# Side-chain preferences of a nanobody modelled against a DUF4911 protein

The target was a DUF4911 domain-containing protein from Syntrophomonadaceae. Its binding site combined residues from helices and adjoining loops, mixing hydrophobic side chains with polar and charged ones.

Target sequence: MINITGEIYVKINPQNIDILTKFIEAYDNLGIVSTVDRSCGLVVIRGTVDTYPELMDILKNLPFEVEFQ

Starting nanobody (VHH) sequence: QVQLVESGGGLVQAGDSLTLSCAASGRTSSLYTMGWFRQHPGKEREFVASIDLLIDFTYYADSVKGRFTISRDDVKNMVYLQMNSLKPEDTAVYYCAAVDKRLFPVKAEKYSYWGQGTQVTVSS

The predicted pose of the binder on its target:
């Protein structure tokens, strides 16, 4: 079953939230980053069915640790 | 499609500085990330530094942080590695590399394009 909202929850070091947002949002409406809990580094990336594969590829190829929830 | 050519390597003394250059040509508009790797004798290539060509974010291996600076000249399609406070441990062949996907990887296998390499030798 495809997630029709394309939501991806991750935990990262809180110091990296702003740069993660730049990576996701700097280019062509791939997704939007919302902070769920800044102290824990919990964020949600909201994309679409169409952008989900690219979002996952980006998230797996960052220079800092990304813990998928 | 893309060619990368490194220059600036050489033999220097410990404590010296060098600047490496990487000239990119061809379909350079397809590139998202450029970086530097190095290969010590008998070892695998290791990540040194990278720069995201859209947002200018830079990232460094811990072993070079504070000593090396990656930068770029967008007009000239050049990427530079300024290497300060060089140590004998920095002796390696340095490679310029690039990614033609929207990724910011530190693993060599994720890089699509590679230069020929330039030798840096740091004597004590």
């Amino acid at each position: 079953m495809i997630n029709i909202t394309g939501e991806i929850y991750v935990k990262i070091n809180p110091q990296n939230i702003d740069i993660l947002t730049k990576f996701i949002e700097a280019y062509d409406n791939l997704g939007i980053v919302s902070t769920v809990d800044r102290s824990c580094g919990l964020v949600v990336i909201r994309g679409t069915v169409d952008t989900y594969p690219e979002l996952m590829d980006i998230l797996k190829n960052l220079p800092f640790e990304v813990e998928f929830q | 499609q893309v060619q990368l050519v490194e220059s600036g390597g050489g033999l220097v003394q410990a404590g010296d500085s060098l600047t490496l250059s990487c000239a990119a040509s061809g379909r350079t508009s397809s590139l998202y990330t450029m970086g530097w790797f190095r290969q010590h004798p008998g070892k695998e290539r290791e990540f040194v530094a990278s720069i995201d060509l859209l947002i200018d974010f830079t990232y460094y291996a811990d072993s070079v942080k504070g000593r090396f600076t990656i930068s770029r000249d967008d007009v000239k399609n050049m990427v530079y590695l300024q290497m300060n406070s060089l140590k004998p441990e920095d002796t390696a062949v340095y490679y310029c590399a690039a990614v033609d996907k929207r990724l910011f990887p530190v693993k060599a296998e994720k890089y699509s394009y590679w230069g020929q390499g330039t030798q840096v030798t740091v004597s004590s």

Residues are numbered sequentially along each chain, without an antibody numbering scheme. All structures and binding outcomes described here were computed, not measured. Each candidate carried one nanobody mutation and was compared with the running best, initially the starting design.

## 1. Ile55 to Val

Ile55, in CDR2, rested against Lys22 and Phe23 on a target helix. Shortening it to valine gave a predicted loss. Val55 only grazed Phe23, and although the nanobody's Phe57 picked up Lys22, the smaller side chain probably covered the helix too poorly.

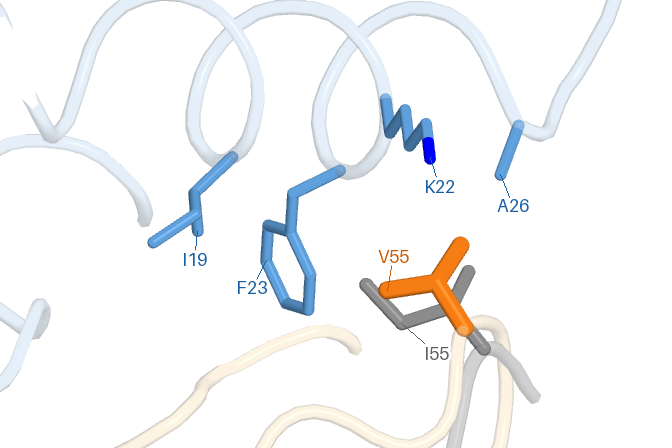
Ile55 to Val beside target Ile19, Lys22, Phe23 and Ala26, with the old side chain gray, the new one orange and target residues blue. Dashes in these pictures mark polar contacts in a single prediction; the text counts only contacts that most of the models share.

## 2. Ile55 to Tyr

Tyrosine next replaced the same isoleucine over target Lys22 and Phe23. The candidate scored about level with the running best. Tyr55 met Lys22 and Ala26, and the nanobody's Phe57 gained Lys22, while its Leu54 lost Ala26 and its Arg102 lost Ile58. Packing seemed to be redistributed without net benefit.

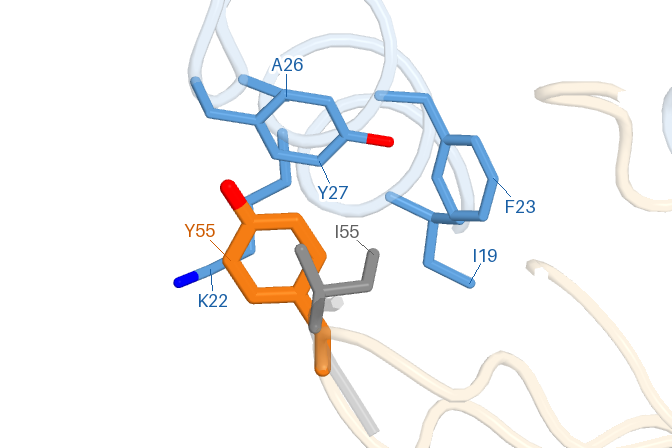
Ile55 to Tyr, with target Ile19, Lys22, Phe23, Ala26 and Tyr27.

## 3. Pro105 to Val

Pro105, in CDR3, only brushed target Asn61. Valine left predicted binding essentially unchanged. It lay more fully against Asn61, perhaps offsetting losses nearby: the nanobody's Leu103 left Asn61, Phe104 lost its backbone hydrogen bond to that residue, and Arg102 left target Ile58.

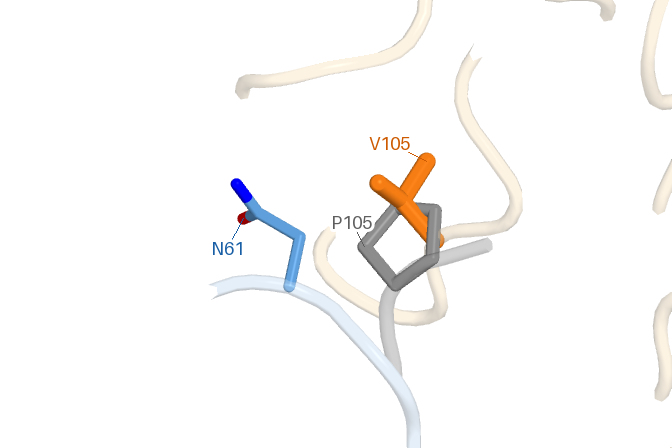
Pro105 to Val, with target Asn61.

## 4. Leu54 to Ile

Leu54, in CDR2, contacted target Ala26 and Tyr27. The calculation scarcely distinguished it from isoleucine. Ile54 retained only Tyr27, suggesting that the Ala26 contact contributed little.

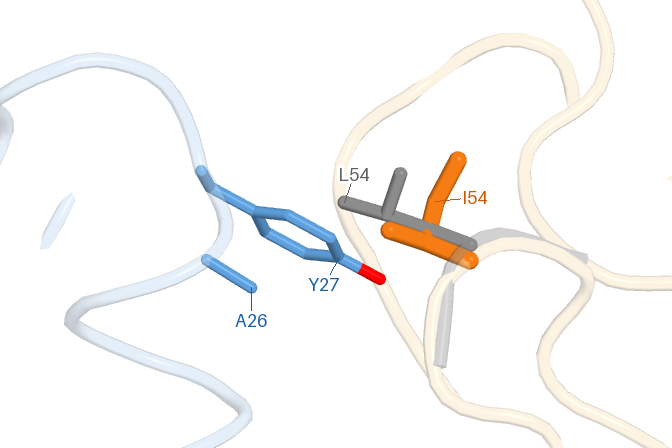
Leu54 to Ile, with target Ala26 and Tyr27.

## 5. Lys110 to Tyr

Lys110, in CDR3, lay against target Asn61. Tyrosine was disfavored by the calculation. Its ring still met Asn61, but the backbone hydrogen bond between that residue and the nanobody's Phe104 disappeared. Candidate 3 had lost this bond without a net penalty, so the contacts alone did not explain the result.

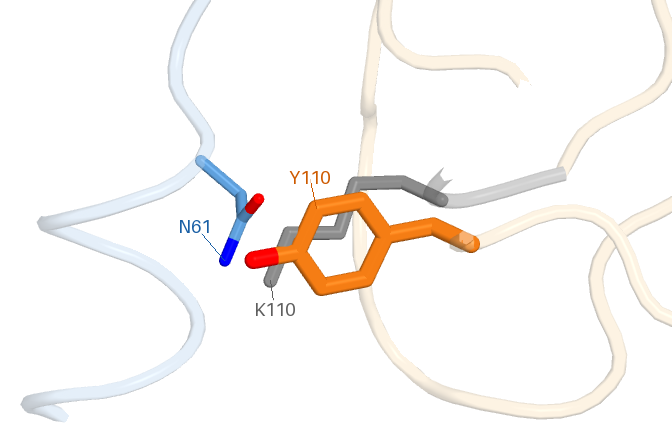
Lys110 to Tyr, with target Asn61.

## 6. Leu54 to Val

Valine shortened the leucine that spanned target Ala26 and Tyr27. Predicted binding stayed about the same. Like isoleucine, valine kept only Tyr27, for which a small hydrophobic group apparently sufficed.

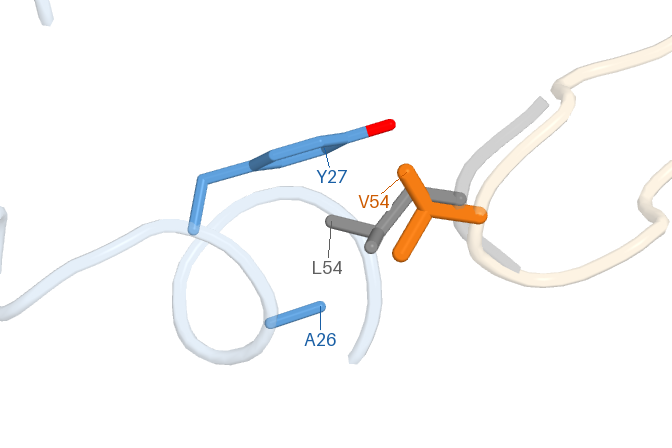
Leu54 to Val, with target Ala26 and Tyr27.

## 7. Leu103 to Ser

Leu103, in CDR3, covered Asp57, Ile58 and Asn61 along a target helix. With serine there, the nanobody was predicted to bind more weakly. Only a glancing contact with Asn61 remained, probably because this short, polar side chain could not replace leucine's hydrophobic bulk.

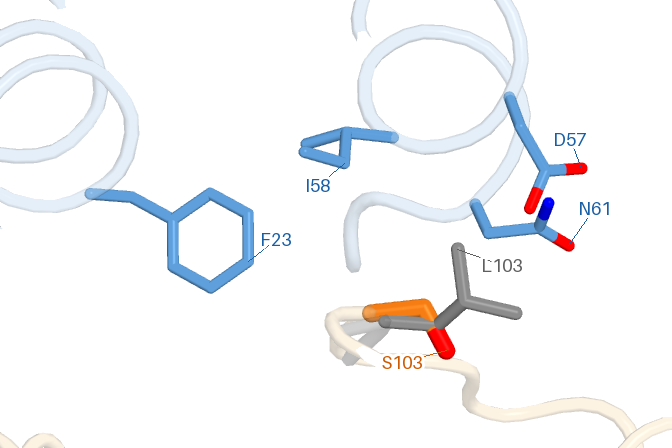
Leu103 to Ser, with target Phe23, Asp57, Ile58 and Asn61.

## 8. Tyr59 to Ile

Tyr59, in CDR2, leaned on target Pro63 and hydrogen-bonded to its backbone. The isoleucine candidate scored below the running best. It still touched Pro63 but had no hydroxyl to donate the bond, a likely source of the loss.

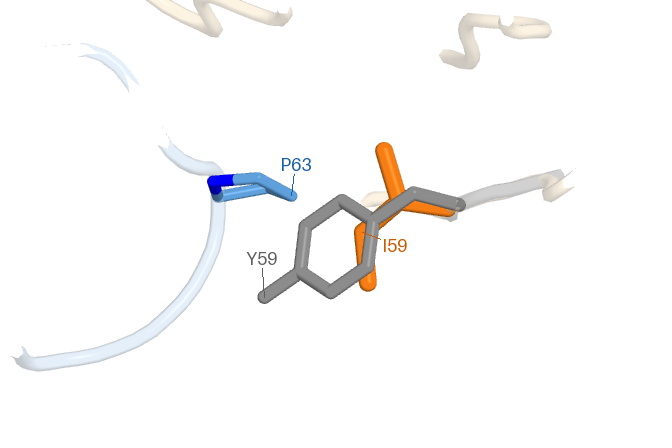
Tyr59 to Ile, with target Pro63.

## 9. Arg102 to Leu

Arg102, in CDR3, lay against target Tyr27, Leu30 and Ile58. Leucine was computed to be unfavorable, although it contacted Phe23, Tyr27, Glu54 and Ile58. Removing a positive charge near the target's acidic Glu54 may have cost more than the new packing returned.

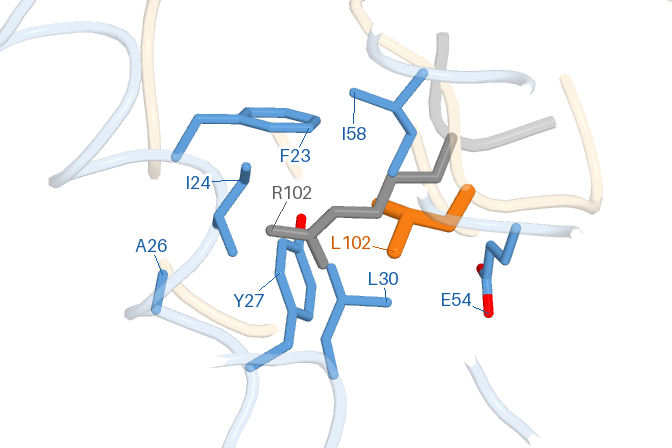
Arg102 to Leu, with target Phe23, Ile24, Ala26, Tyr27, Leu30, Glu54 and Ile58.

## 10. Phe57 to Trp

Phe57, in CDR2, contacted target Ile19 and Phe23. Tryptophan produced a predicted gain and was carried forward. It kept both partners and reached Leu62, Pro63 and Phe64 in a target loop. The larger indole ring probably buried more hydrophobic surface by bridging helix and loop.

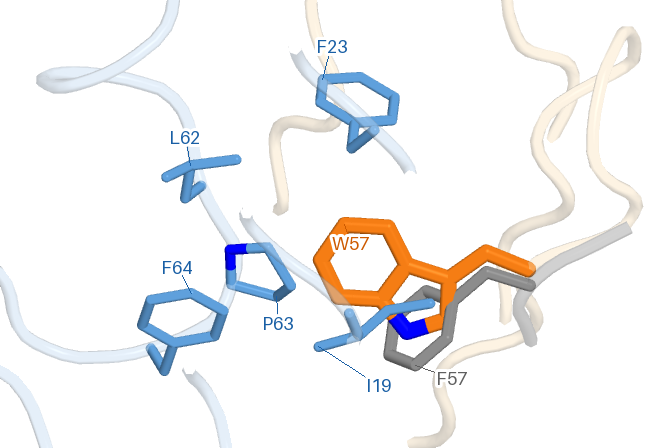
Phe57 to Trp, with target Ile19, Phe23, Leu62, Pro63 and Phe64.

## 11. Leu53 to Lys

Leu53, in CDR2, had no persistent contact with the target. Lysine was favored by the calculation and joined Trp57 in the running best. It formed no lasting contact either, so direct interactions did not explain the gain.

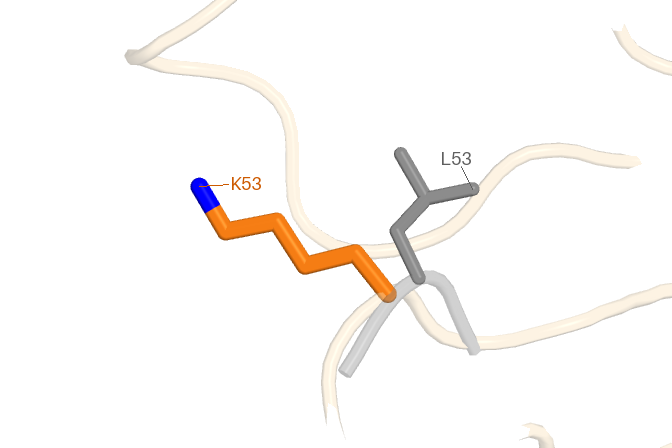
Leu53 to Lys, with no target residue near enough to be drawn.

## 12. Arg102 to Tyr

In the updated running best, the nanobody's Arg102 touched target Tyr27 and formed a salt bridge with Glu54. Tyrosine scored far below it. No reliable binding arrangement emerged, so new contacts could not be assigned. As with leucine, losing the charge was a plausible cause, perhaps compounded by the rigid ring.

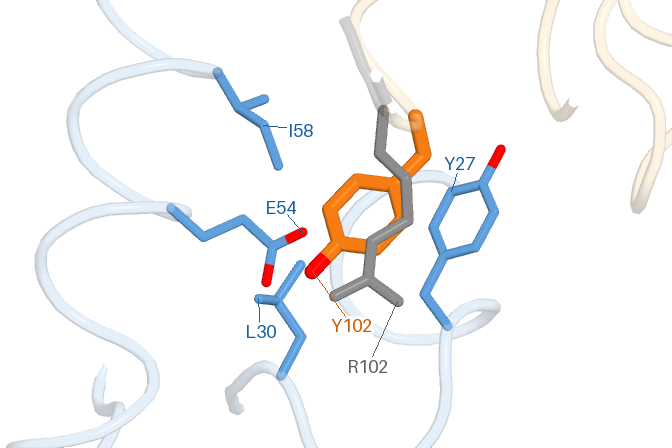
Arg102 to Tyr, with target Tyr27, Leu30, Glu54 and Ile58.

## 13. Trp57 to Phe

Trp57, which spanned target Ile19, Phe23, Leu62, Pro63 and Phe64, was returned to phenylalanine with Lys53 in place. A large predicted loss followed. Only Ile19 and Phe23 remained in reach, and the nanobody's Asp52 also lost Phe23. This supported the inference that tryptophan's value lay in reaching the loop.

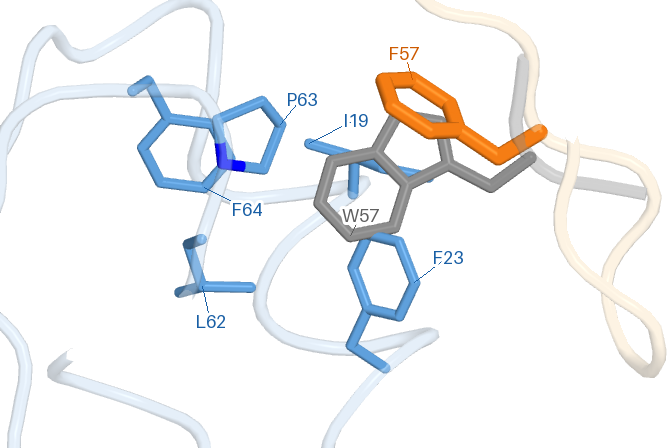
Trp57 to Phe, with target Ile19, Phe23, Leu62, Pro63 and Phe64.

## 14. Leu54 to Val

Leu54, still against target Ala26 and Tyr27, was changed to valine in the design carrying Lys53 and Trp57. The computed effect was again negligible. Val54 held only Tyr27, so Ala26 appeared dispensable here too.

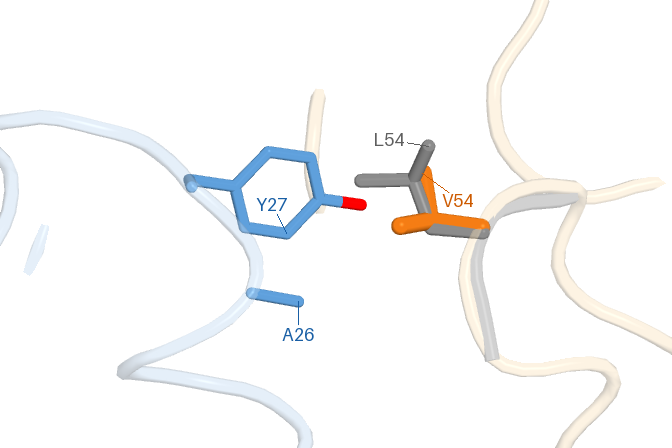
Leu54 to Val, with target Ala26 and Tyr27.

## 15. Ile55 to Leu

Ile55, lying across target Lys22 and Phe23, was exchanged for its isomer leucine. The two scored about equally. Both contacts survived, suggesting that size mattered more than branching pattern.

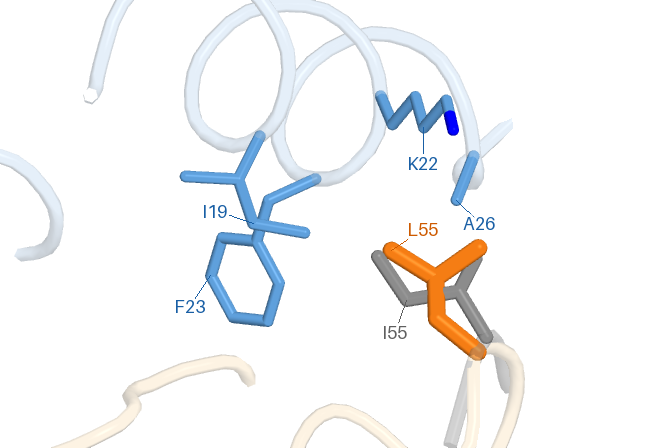
Ile55 to Leu, with target Ile19, Lys22, Phe23 and Ala26.

## 16. Ile55 to Thr

Threonine then took the place of Ile55 against target Lys22 and Phe23. This candidate was predicted to bind much more weakly, despite retaining both partners. Threonine probably shared valine's shortage of bulk while also placing a polar hydroxyl near the Phe23 ring.

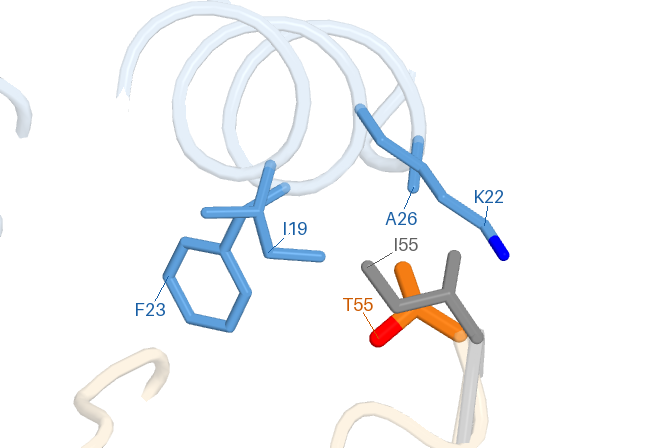
Ile55 to Thr, with target Ile19, Lys22, Phe23 and Ala26.

## 17. Tyr59 to Met

Tyr59, with its ring against target Pro63 and its hydrogen bond to that residue's backbone, was mutated to methionine. The calculation strongly disfavored the change. Like isoleucine, methionine kept the contact but lost the bond, suggesting that nonpolar packing could not replace the hydroxyl-bearing ring.

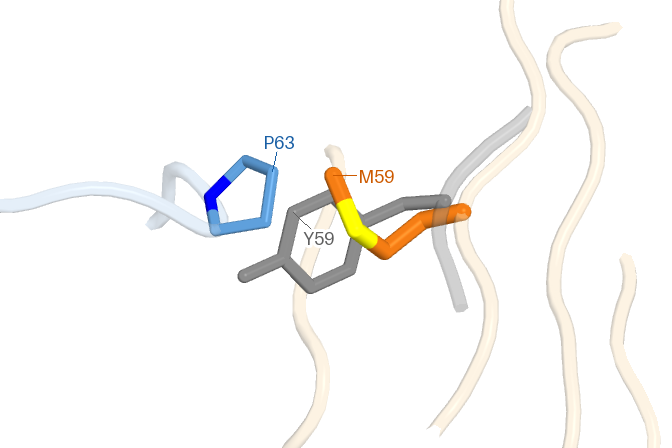
Tyr59 to Met, with target Pro63.

## 18. Lys110 to Arg

Lys110, against target Asn61, was replaced by arginine, preserving the charge. The result was a predicted loss. Arg110 kept the contact and added a hydrogen bond to Asn61 and a salt bridge to target Asp57. These additions did not explain the outcome, though stripping water from the charged groups may have been costly.

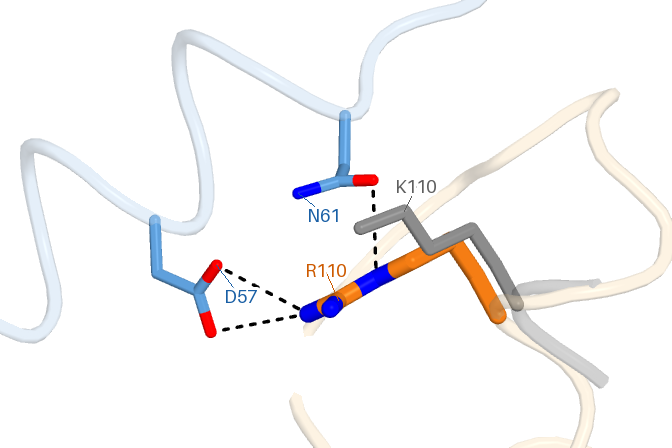
Lys110 to Arg, with target Asp57 and Asn61.

## 19. Lys110 to Leu

Leucine replaced the same lysine beside target Asn61. The mutation was computed to be favorable and was retained. Leu110 still met Asn61, while the nanobody's Leu103 lost its contact and Phe104 its backbone hydrogen bond with that residue. The contacts offered no clear explanation, but a compact, nonpolar side chain may have fitted better than lysine, arginine or tyrosine.

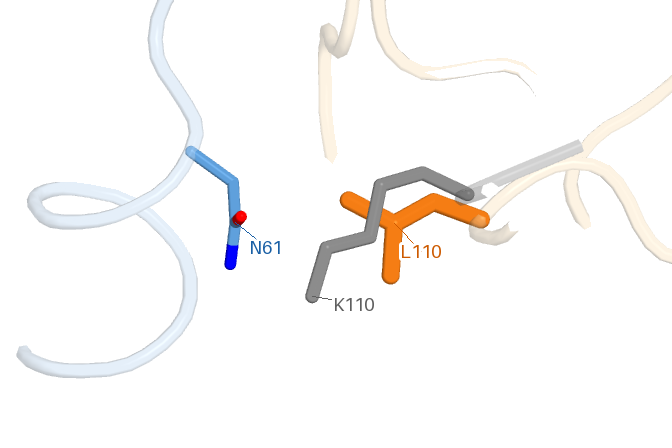
Lys110 to Leu, with target Asn61.

## The final design and what the target favored

Candidate 19 was the best overall, combining Phe57 to Trp, Leu53 to Lys and Lys110 to Leu. It scored far above the starting design, and its interface was predicted with confidence.

Final sequence: QVQLVESGGGLVQAGDSLTLSCAASGRTSSLYTMGWFRQHPGKEREFVASIDKLIDWTYYADSVKGRFTISRDDVKNMVYLQMNSLKPEDTAVYYCAAVDKRLFPVKAELYSYWGQGTQVTVSS

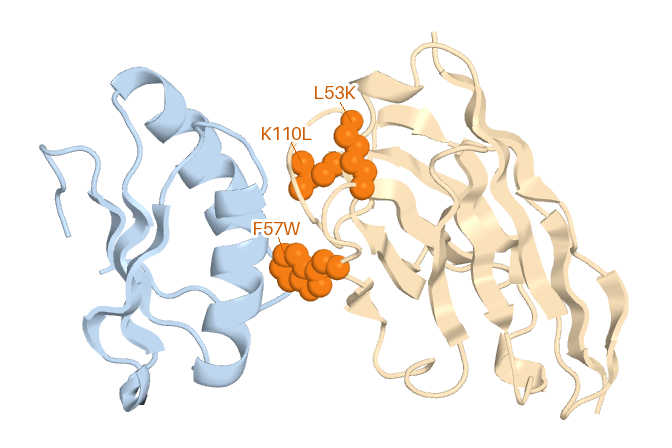
The final complex, with the target pale blue, the nanobody pale orange and side chains that differ from the start shown as orange spheres.

In CDR2, the predictions favored tryptophan at 57 to span the target's hydrophobic patch from Ile19 and Phe23 to Leu62, Pro63 and Phe64. They also favored tyrosine at 59 to hydrogen-bond with the Pro63 backbone. Position 55 needed at least the bulk of isoleucine or leucine over target Lys22 and Phe23, whereas 54 accepted leucine, isoleucine or valine against Tyr27. Lysine was preferred to leucine at 53, without direct contact.

In CDR3, the calculations favored arginine at 102 near target Tyr27 and Glu54, leucine at 103 over Asp57 and Ile58, and leucine at 110 beside Asn61. The final model also placed the nanobody's Tyr32 on Tyr27, Asp52 on Phe23, Phe104 on Phe23 and Pro63, and Val106 on Pro63, with Lys101 salt-bridged to Asp57. None of those nanobody positions was varied.

The predictions argued against shrinking the side chains at 55, 57 or 103, replacing Tyr59 with aliphatic residues, removing the charge at 102, and placing tyrosine or arginine at 110. Additional contacts alone did not ensure tighter predicted binding.